Side-chain substitutions in a minibinder against a PTS subunit IIB

The binder covered a surface made of a largely hydrophobic helical face and neighbouring loops bearing charged and polar side chains. This surface belonged to subunit IIB of a PTS mannose/fructose/sorbose transporter from Aerococcaceae. All structures were modelled, and every effect on binding is a prediction drawn from them rather than a measurement.

Target sequence: MGQINFARVDGRLIHGQVATGWSNSTGINTIYVVDNPTANDDFMKMLYVNLQNNYSFGIKVFTIEEVVQEWNDNEFGNDKVMLLFKDVDHAYETRKAGVPFEVLNVGGSPKTDDNKFVADSVALTEEQFNMLKNLNDEYNIDVFFQTMPSASKKKLSEVTY

Starting binder sequence: MTKEERKAEKKPLRKMAPDIIKALQEMLESGNFDRKRFENWAEHLIEILDLLEEIEEEEKAAQ

Predicted structure:
Amino acid sequence: MGQINFARVDGRLIHGQVATGWSNSTGINTIYVVDNPTANDDFMKMLYVNLQNNYSFGIKVFTIEEVVQEWNDNEFGNDKVMLLFKDVDHAYETRKAGVPFEVLNVGGSPKTDDNKFVADSVALTEEQFNMLKNLNDEYNIDVFFQTMPSASKKKLSEVTY
Amino acid sequence: MTKEERKAEKKPLRKMAPDIIKALQEMLESGNFDRKRFENWAEHLIEILDLLEEIEEEEKAAQ
Repeated sequence: MGQINFARVDGRLIHGQVATGWSNSTGINTIYVVDNPTANDDFMKMLYVNLQNNYSFGIKVFTIEEVVQEWNDNEFGNDKVMLLFKDVDHAYETRKAGVPFEVLNVGGSPKTDDNKFVADSVALTEEQFNMLKNLNDEYNIDVFFQTMPSASKKKLSEVTY
Repeated sequence: MTKEERKAEKKPLRKMAPDIIKALQEMLESGNFDRKRFENWAEHLIEILDLLEEIEEEEKAAQ
């Protein structure tokens, strides 16, 4: 039976904070990248999957629909999984569709003209912030902001929009 | 981050960037140019370069 050891939002997907910091501290053996555009782009998908050759963990890349199907079919088999979402929207829809992660680390989301910083390296729209609140309120998910394991942690309850 | 963590963070970025550069070149040389895909791949390359610069600045500040 598979395990969801960690779930994280990071707009830069797989980079050193994920590869060295969070993967080591969470005991995972596989990263499941969930990002519809990446999973539907053969080059970008292959680029991320091929990074596994540099690490002791595997990398799989899914659309939301694909990762939900993977859970429904076999509960991620024997994988010890980090779910890695491109943005809050992907995390929200994946949980709502029934993939049962119980914590969500929000580590990186880029600044745009339409959002504002709510934590270090994390800029969100009001809609995205409300998605995080809904995950916490409806699914009792522990939502927190932390860029890397050594960085300060801020719980969702400590943040207002 | 420690020196070891910064080295580990740079390694995947330095591997990805040449792969994207090669893919962009191949798209330009083929009959299958797609402007949106090119722009998306180029954006990822720029993000990689930005991350590498950020790590280098952290290294200098730690010395």

The 63-residue binder met the target with two helices. Each trial made one substitution in the reference, meaning the best design so far, and was compared with it.

Trial 1 made A8G in the binder's first helix, where the alanine had no consistent contact with the target. The variant came out far behind in the prediction and could not be placed reliably on the target. Glycine favors helices much less than alanine does, so it may have loosened this segment.

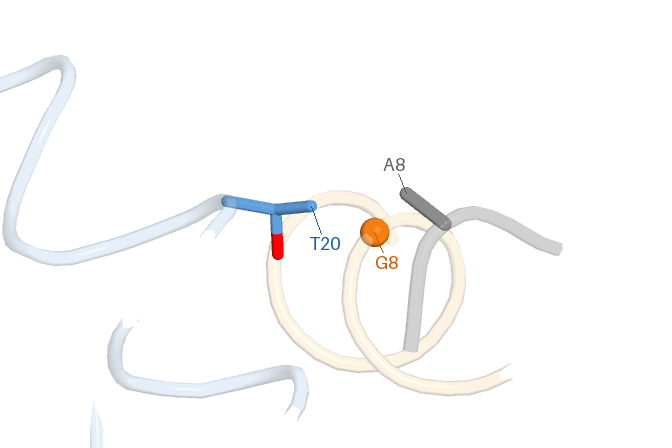
A8G overlaid on the reference pose near target T20, with the old side chain gray, the new one orange and target residues blue. Each close-up shows one of several predicted models, with close polar atoms joined by dashes; some don't hold up in repeat predictions, and the text doesn't count them.

Trial 2 introduced E5Y, replacing a first-helix glutamate that also lacked a regular partner on the target. By the model, the variant was less likely to bind, and its position was uncertain. The contacts offered no explanation.

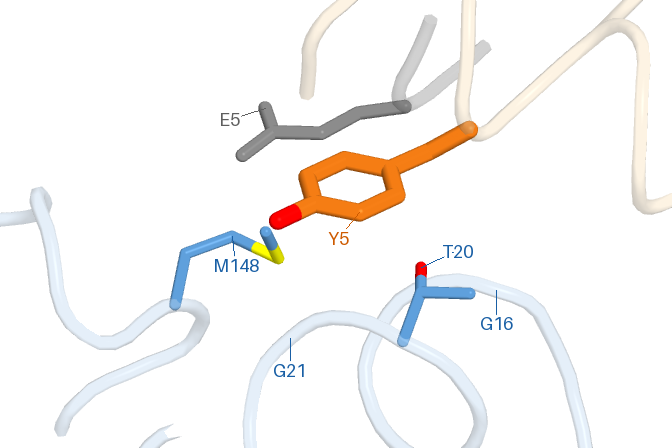
E5Y with target G16, T20, G21 and M148.

In trial 3, W41K replaced a second-helix tryptophan that hydrogen-bonded to target D41 and lay against D41, F43 and M44. The modelled interface deteriorated sharply, leaving no dependable binding arrangement. Lysine could in principle pair with the aspartate, but it probably could not replace a broad ring against the hydrophobic residues.

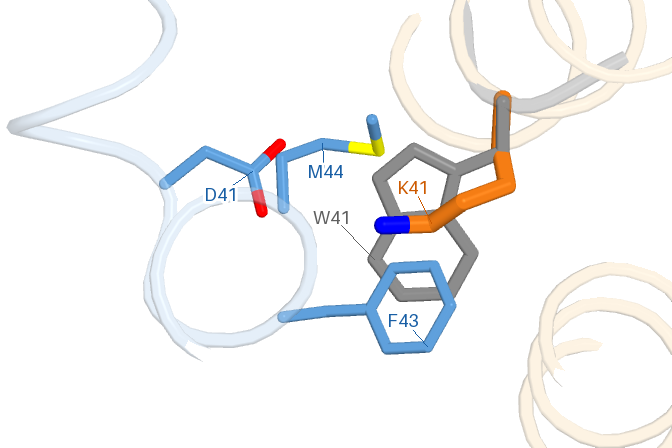
W41K overlaid on the reference pose, with target D41, F43 and M44.

Trial 4 tested M16I in the first helix, where the methionine rested on target L47, Y48 and L51. The variant fell behind in the prediction, with no well-defined placement. Isoleucine is also hydrophobic, but being shorter and branched it may have fitted this patch less well.

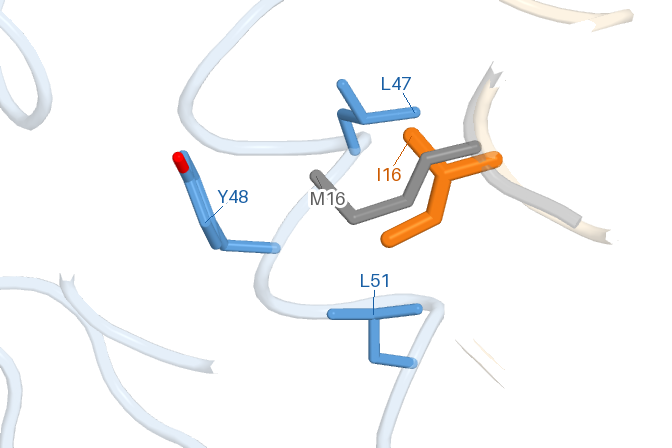
M16I overlaid on the reference pose, with target L47, Y48 and L51.

One turn along that helix, trial 5 made I20Y at an isoleucine touching target F43 and L47. Binding became less likely by the model, which found no convincing orientation. A large ring may have crowded a space suited to a compact aliphatic side chain.

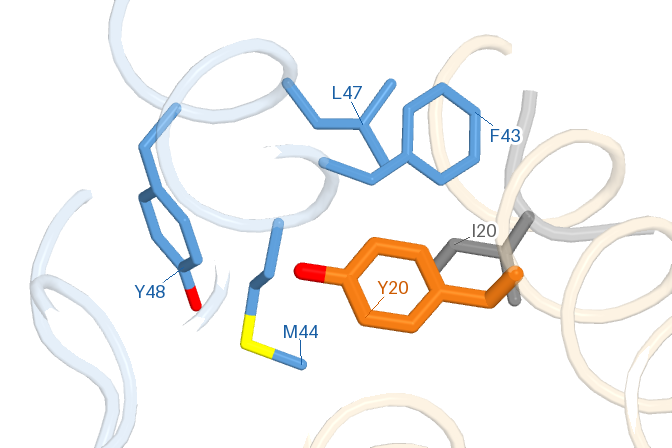
I20Y with target F43, M44, L47 and Y48.

Trial 6 applied K15G to a first-helix lysine that only grazed target N54. The prediction was essentially unchanged, and the reference was retained. The glycine made no lasting contact, and binder D19 lost its contact with target L47, suggesting that neither peripheral interaction contributed much.

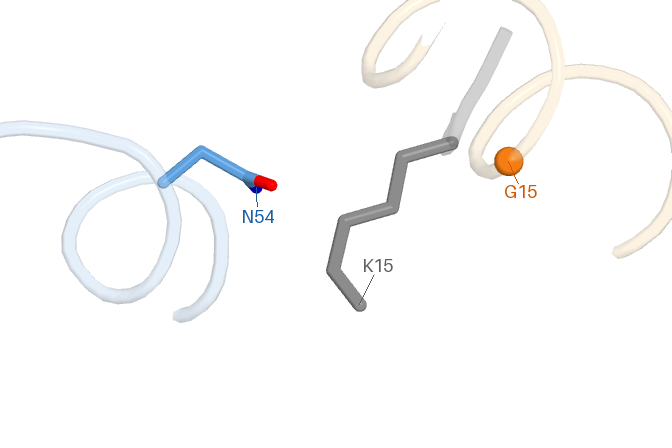
K15G with target N54.

In trial 7, N40I changed a second-helix asparagine in marginal contact with target D41 and M44. The variant came out level in the prediction and was not kept. Isoleucine brushed the same residues, while binder I20 gained contact with target M44 and binder H44 formed a hydrogen bond to target T38. These additions brought no evident benefit.

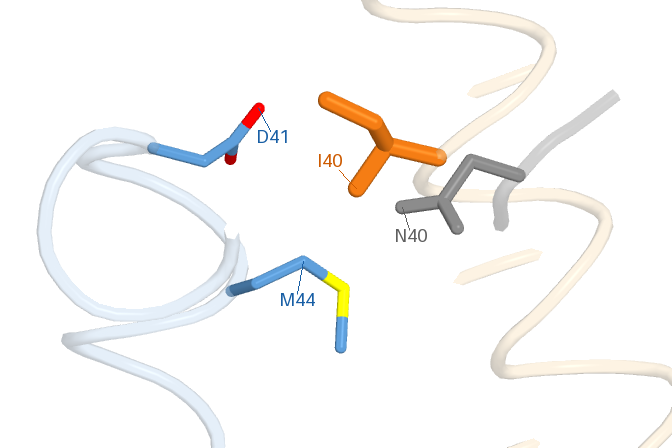
N40I with target D41 and M44.

Trial 8 made I20W, again replacing the binder isoleucine that lay against target F43 and L47. The modelled interface deteriorated, and the binder's placement was unresolved. Together with the tyrosine result, this suggested that the position had little room for bulky aromatics.

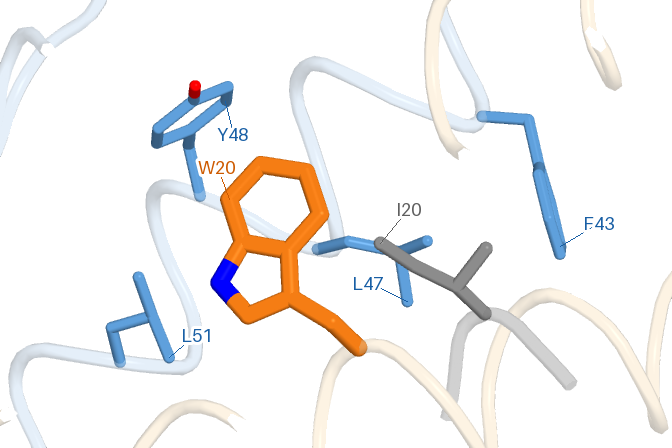
I20W with target F43, L47, Y48 and L51.

Trial 9 introduced W41I at the tryptophan that bonded to target D41 and covered F43 and M44. By the model, this variant was far less likely to bind, and no trustworthy complex emerged. Isoleucine offers neither a flat ring nor a side-chain hydrogen-bond donor, so hydrophobicity alone appeared insufficient.

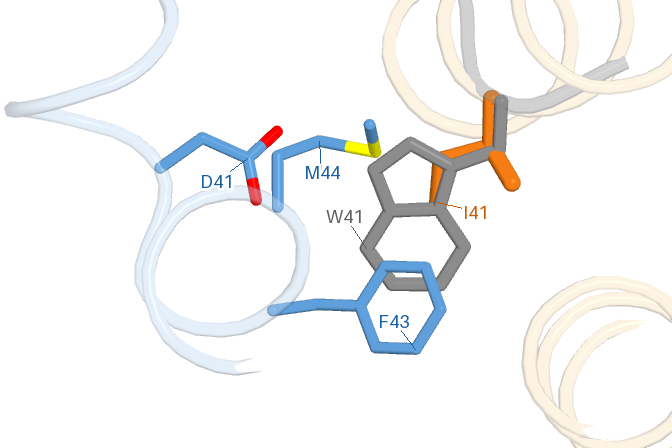
W41I overlaid on the reference pose, with target D41, F43 and M44.

In trial 10, H44S replaced a second-helix histidine resting against target M44. The prediction put the variant far behind, without a reliable docking position. Serine is small and a weaker helix former, and it probably left the methionine poorly covered.

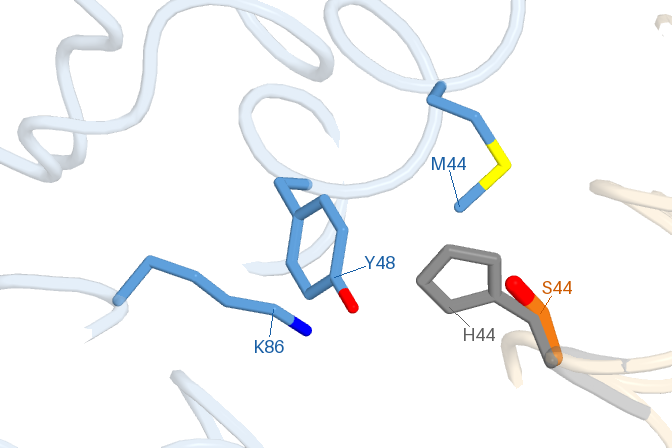
H44S overlaid on the reference pose, with target M44, Y48 and K86.

Trial 11 tested W41Y at the tryptophan that contacted target D41, F43 and M44 and donated a hydrogen bond to D41. The modelled interface improved, and the variant became the reference. Tyrosine kept all these interactions. Given the lysine and isoleucine results, the position seemed to need an aromatic ring carrying a donor. The contacts did not show why tyrosine surpassed tryptophan, although its smaller ring or its hydroxyl may have been better placed.

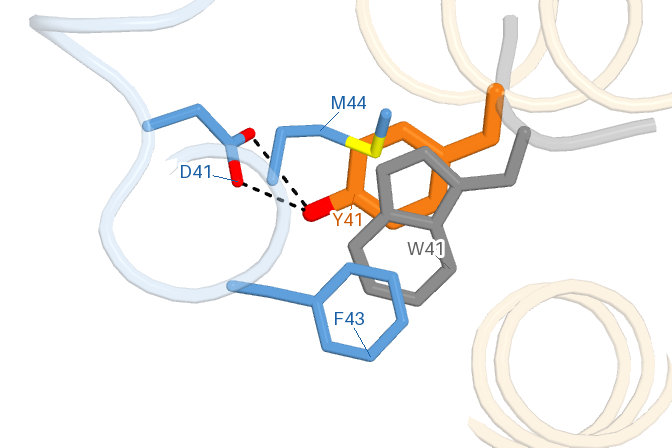
W41Y with target D41, F43 and M44.

Trial 12 made R37W, replacing a second-helix arginine that formed a salt bridge with target D41. The variant was much less likely to bind by the model and had no settled orientation. Losing the charge pair was a plausible cause, and the rigid indole may also have crowded the site.

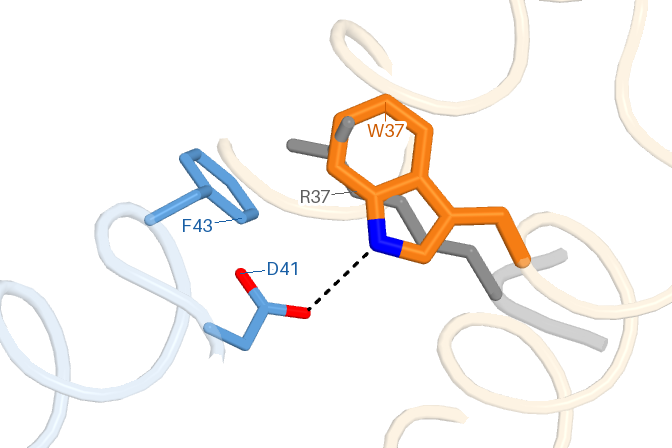
R37W with target D41 and F43.

In trial 13, P12I changed a first-helix proline that lightly touched target L51, N54 and Y55. This variant came out ahead in the prediction and was carried forward alongside W41Y. Isoleucine sat firmly against target N54 and Y55. It probably filled the space more fully, and restoring the backbone NH that proline lacks may have steadied the helix.

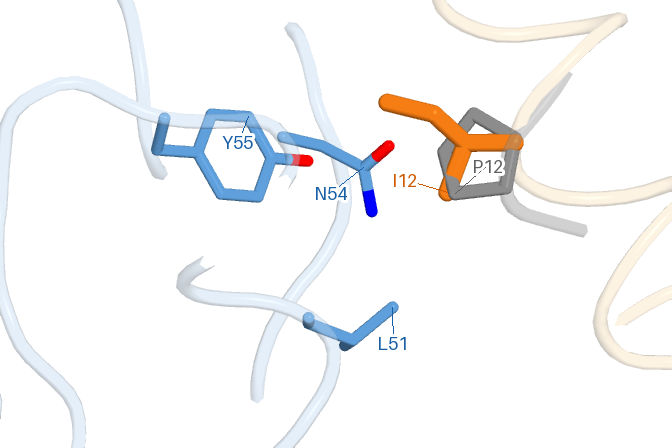
P12I with target L51, N54 and Y55.

Trial 14 applied E47D to a second-helix glutamate lying against target R12. The model rated the variant more likely to bind, so the substitution joined the reference. Aspartate kept the same contact, which left the gain unexplained. Its shorter side chain may have held the negative charge more favorably near the arginine.

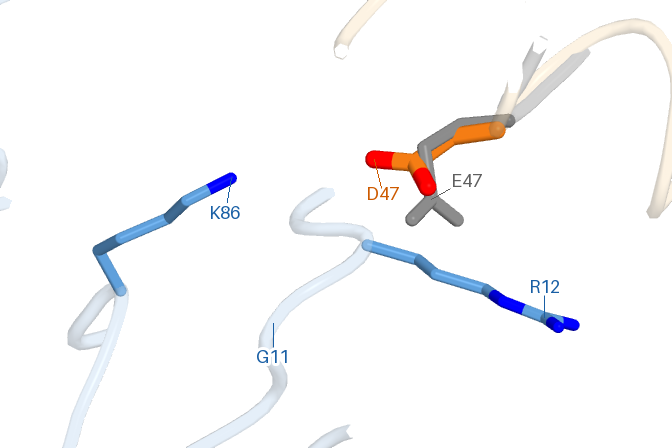
E47D with target G11, R12 and K86.

Trial 15 introduced L51N at a second-helix leucine in contact with target R12 and H15. The variant came out behind in the prediction. Asparagine retained both contacts and added a hydrogen bond to R12, while binder E9 gained contact with target G16 and a hydrogen bond to target Y55. However, binder M16 lost contact with target Y48. The new polar interactions apparently did not compensate for reduced hydrophobic packing.

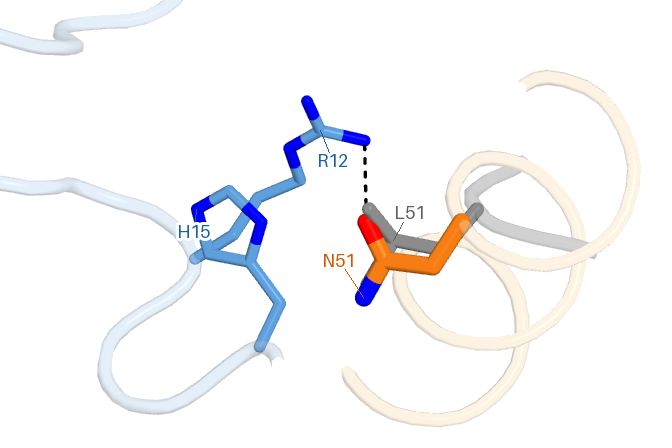
L51N with target R12 and H15.

In trial 16, M16L replaced the binder methionine spanning target L47, Y48 and L51. The modelled interface deteriorated. Leucine still touched target L47 and L51 but no longer reached Y48. As isoleucine had also fared worse, methionine's long, flexible, unbranched chain was probably what suited this patch.

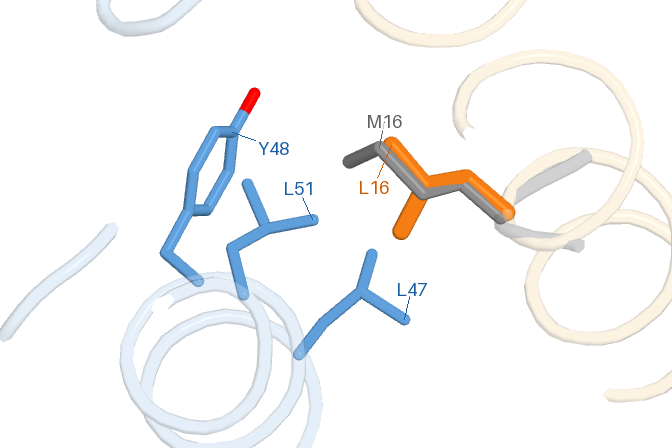
M16L with target L47, Y48 and L51.

Trial 17 made R6L at a first-helix arginine with no persistent target contact. The prediction hardly moved, and the reference stood. Leucine likewise did not engage the target, consistent with a position outside the interface.

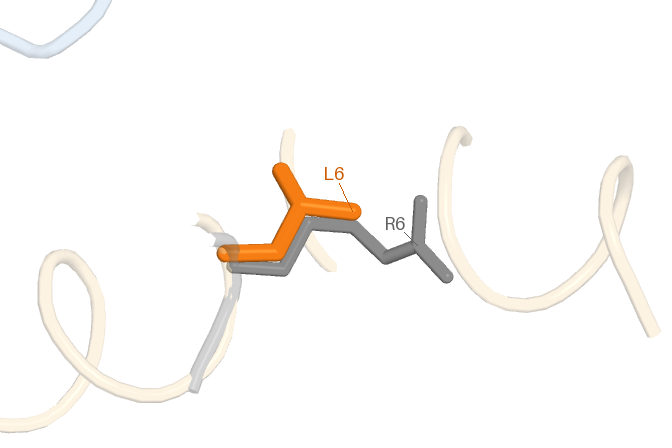
R6L, with no target residue close enough to be drawn.

The best design overall was the one from trial 14, combining W41Y, P12I and E47D. It came out far ahead of the starting binder in the prediction, and its interface was modelled with confidence.

Final binder sequence: MTKEERKAEKKILRKMAPDIIKALQEMLESGNFDRKRFENYAEHLIDILDLLEEIEEEEKAAQ

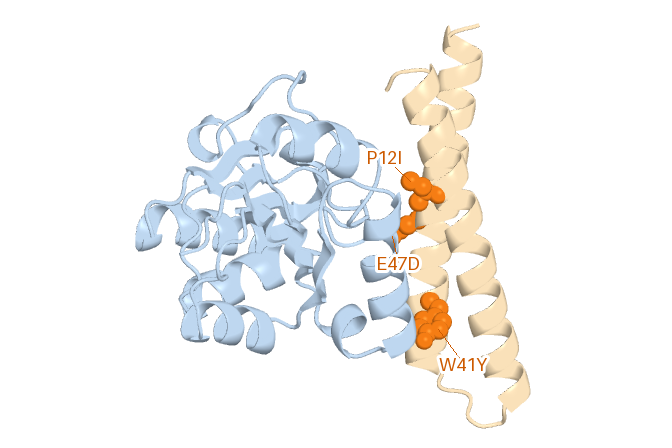
The final complex, with the target pale blue, the binder pale orange and the side chains that differ from the start as orange spheres.

Overall, the predictions favored close-fitting coverage of the target's hydrophobic helix. On the binder's first helix, this meant isoleucine at 12 against target N54 and Y55, methionine at 16 across target L47, Y48 and L51, and compact isoleucine at 20 against target F43 and L47. On the second helix, position 41 needed an aromatic donor for target D41, F43 and M44, with tyrosine preferred. Binder H44 covered target M44 and, in the final model, hydrogen-bonded to target Y48.

Around this core, the predictions favored keeping binder R37 near target D41, placing aspartate at binder 47 beside target R12, and retaining leucine at binder 51 against target R12 and H15. Binder E54 also formed a salt bridge with target R12, though its contribution was untested. The changes to avoid were large rings at binder positions 5, 20 and 37, branched side chains at 16, non-aromatic ones at 41, serine at 44, asparagine at 51 and glycine at 8. Added hydrogen bonds alone did not ensure better predicted binding.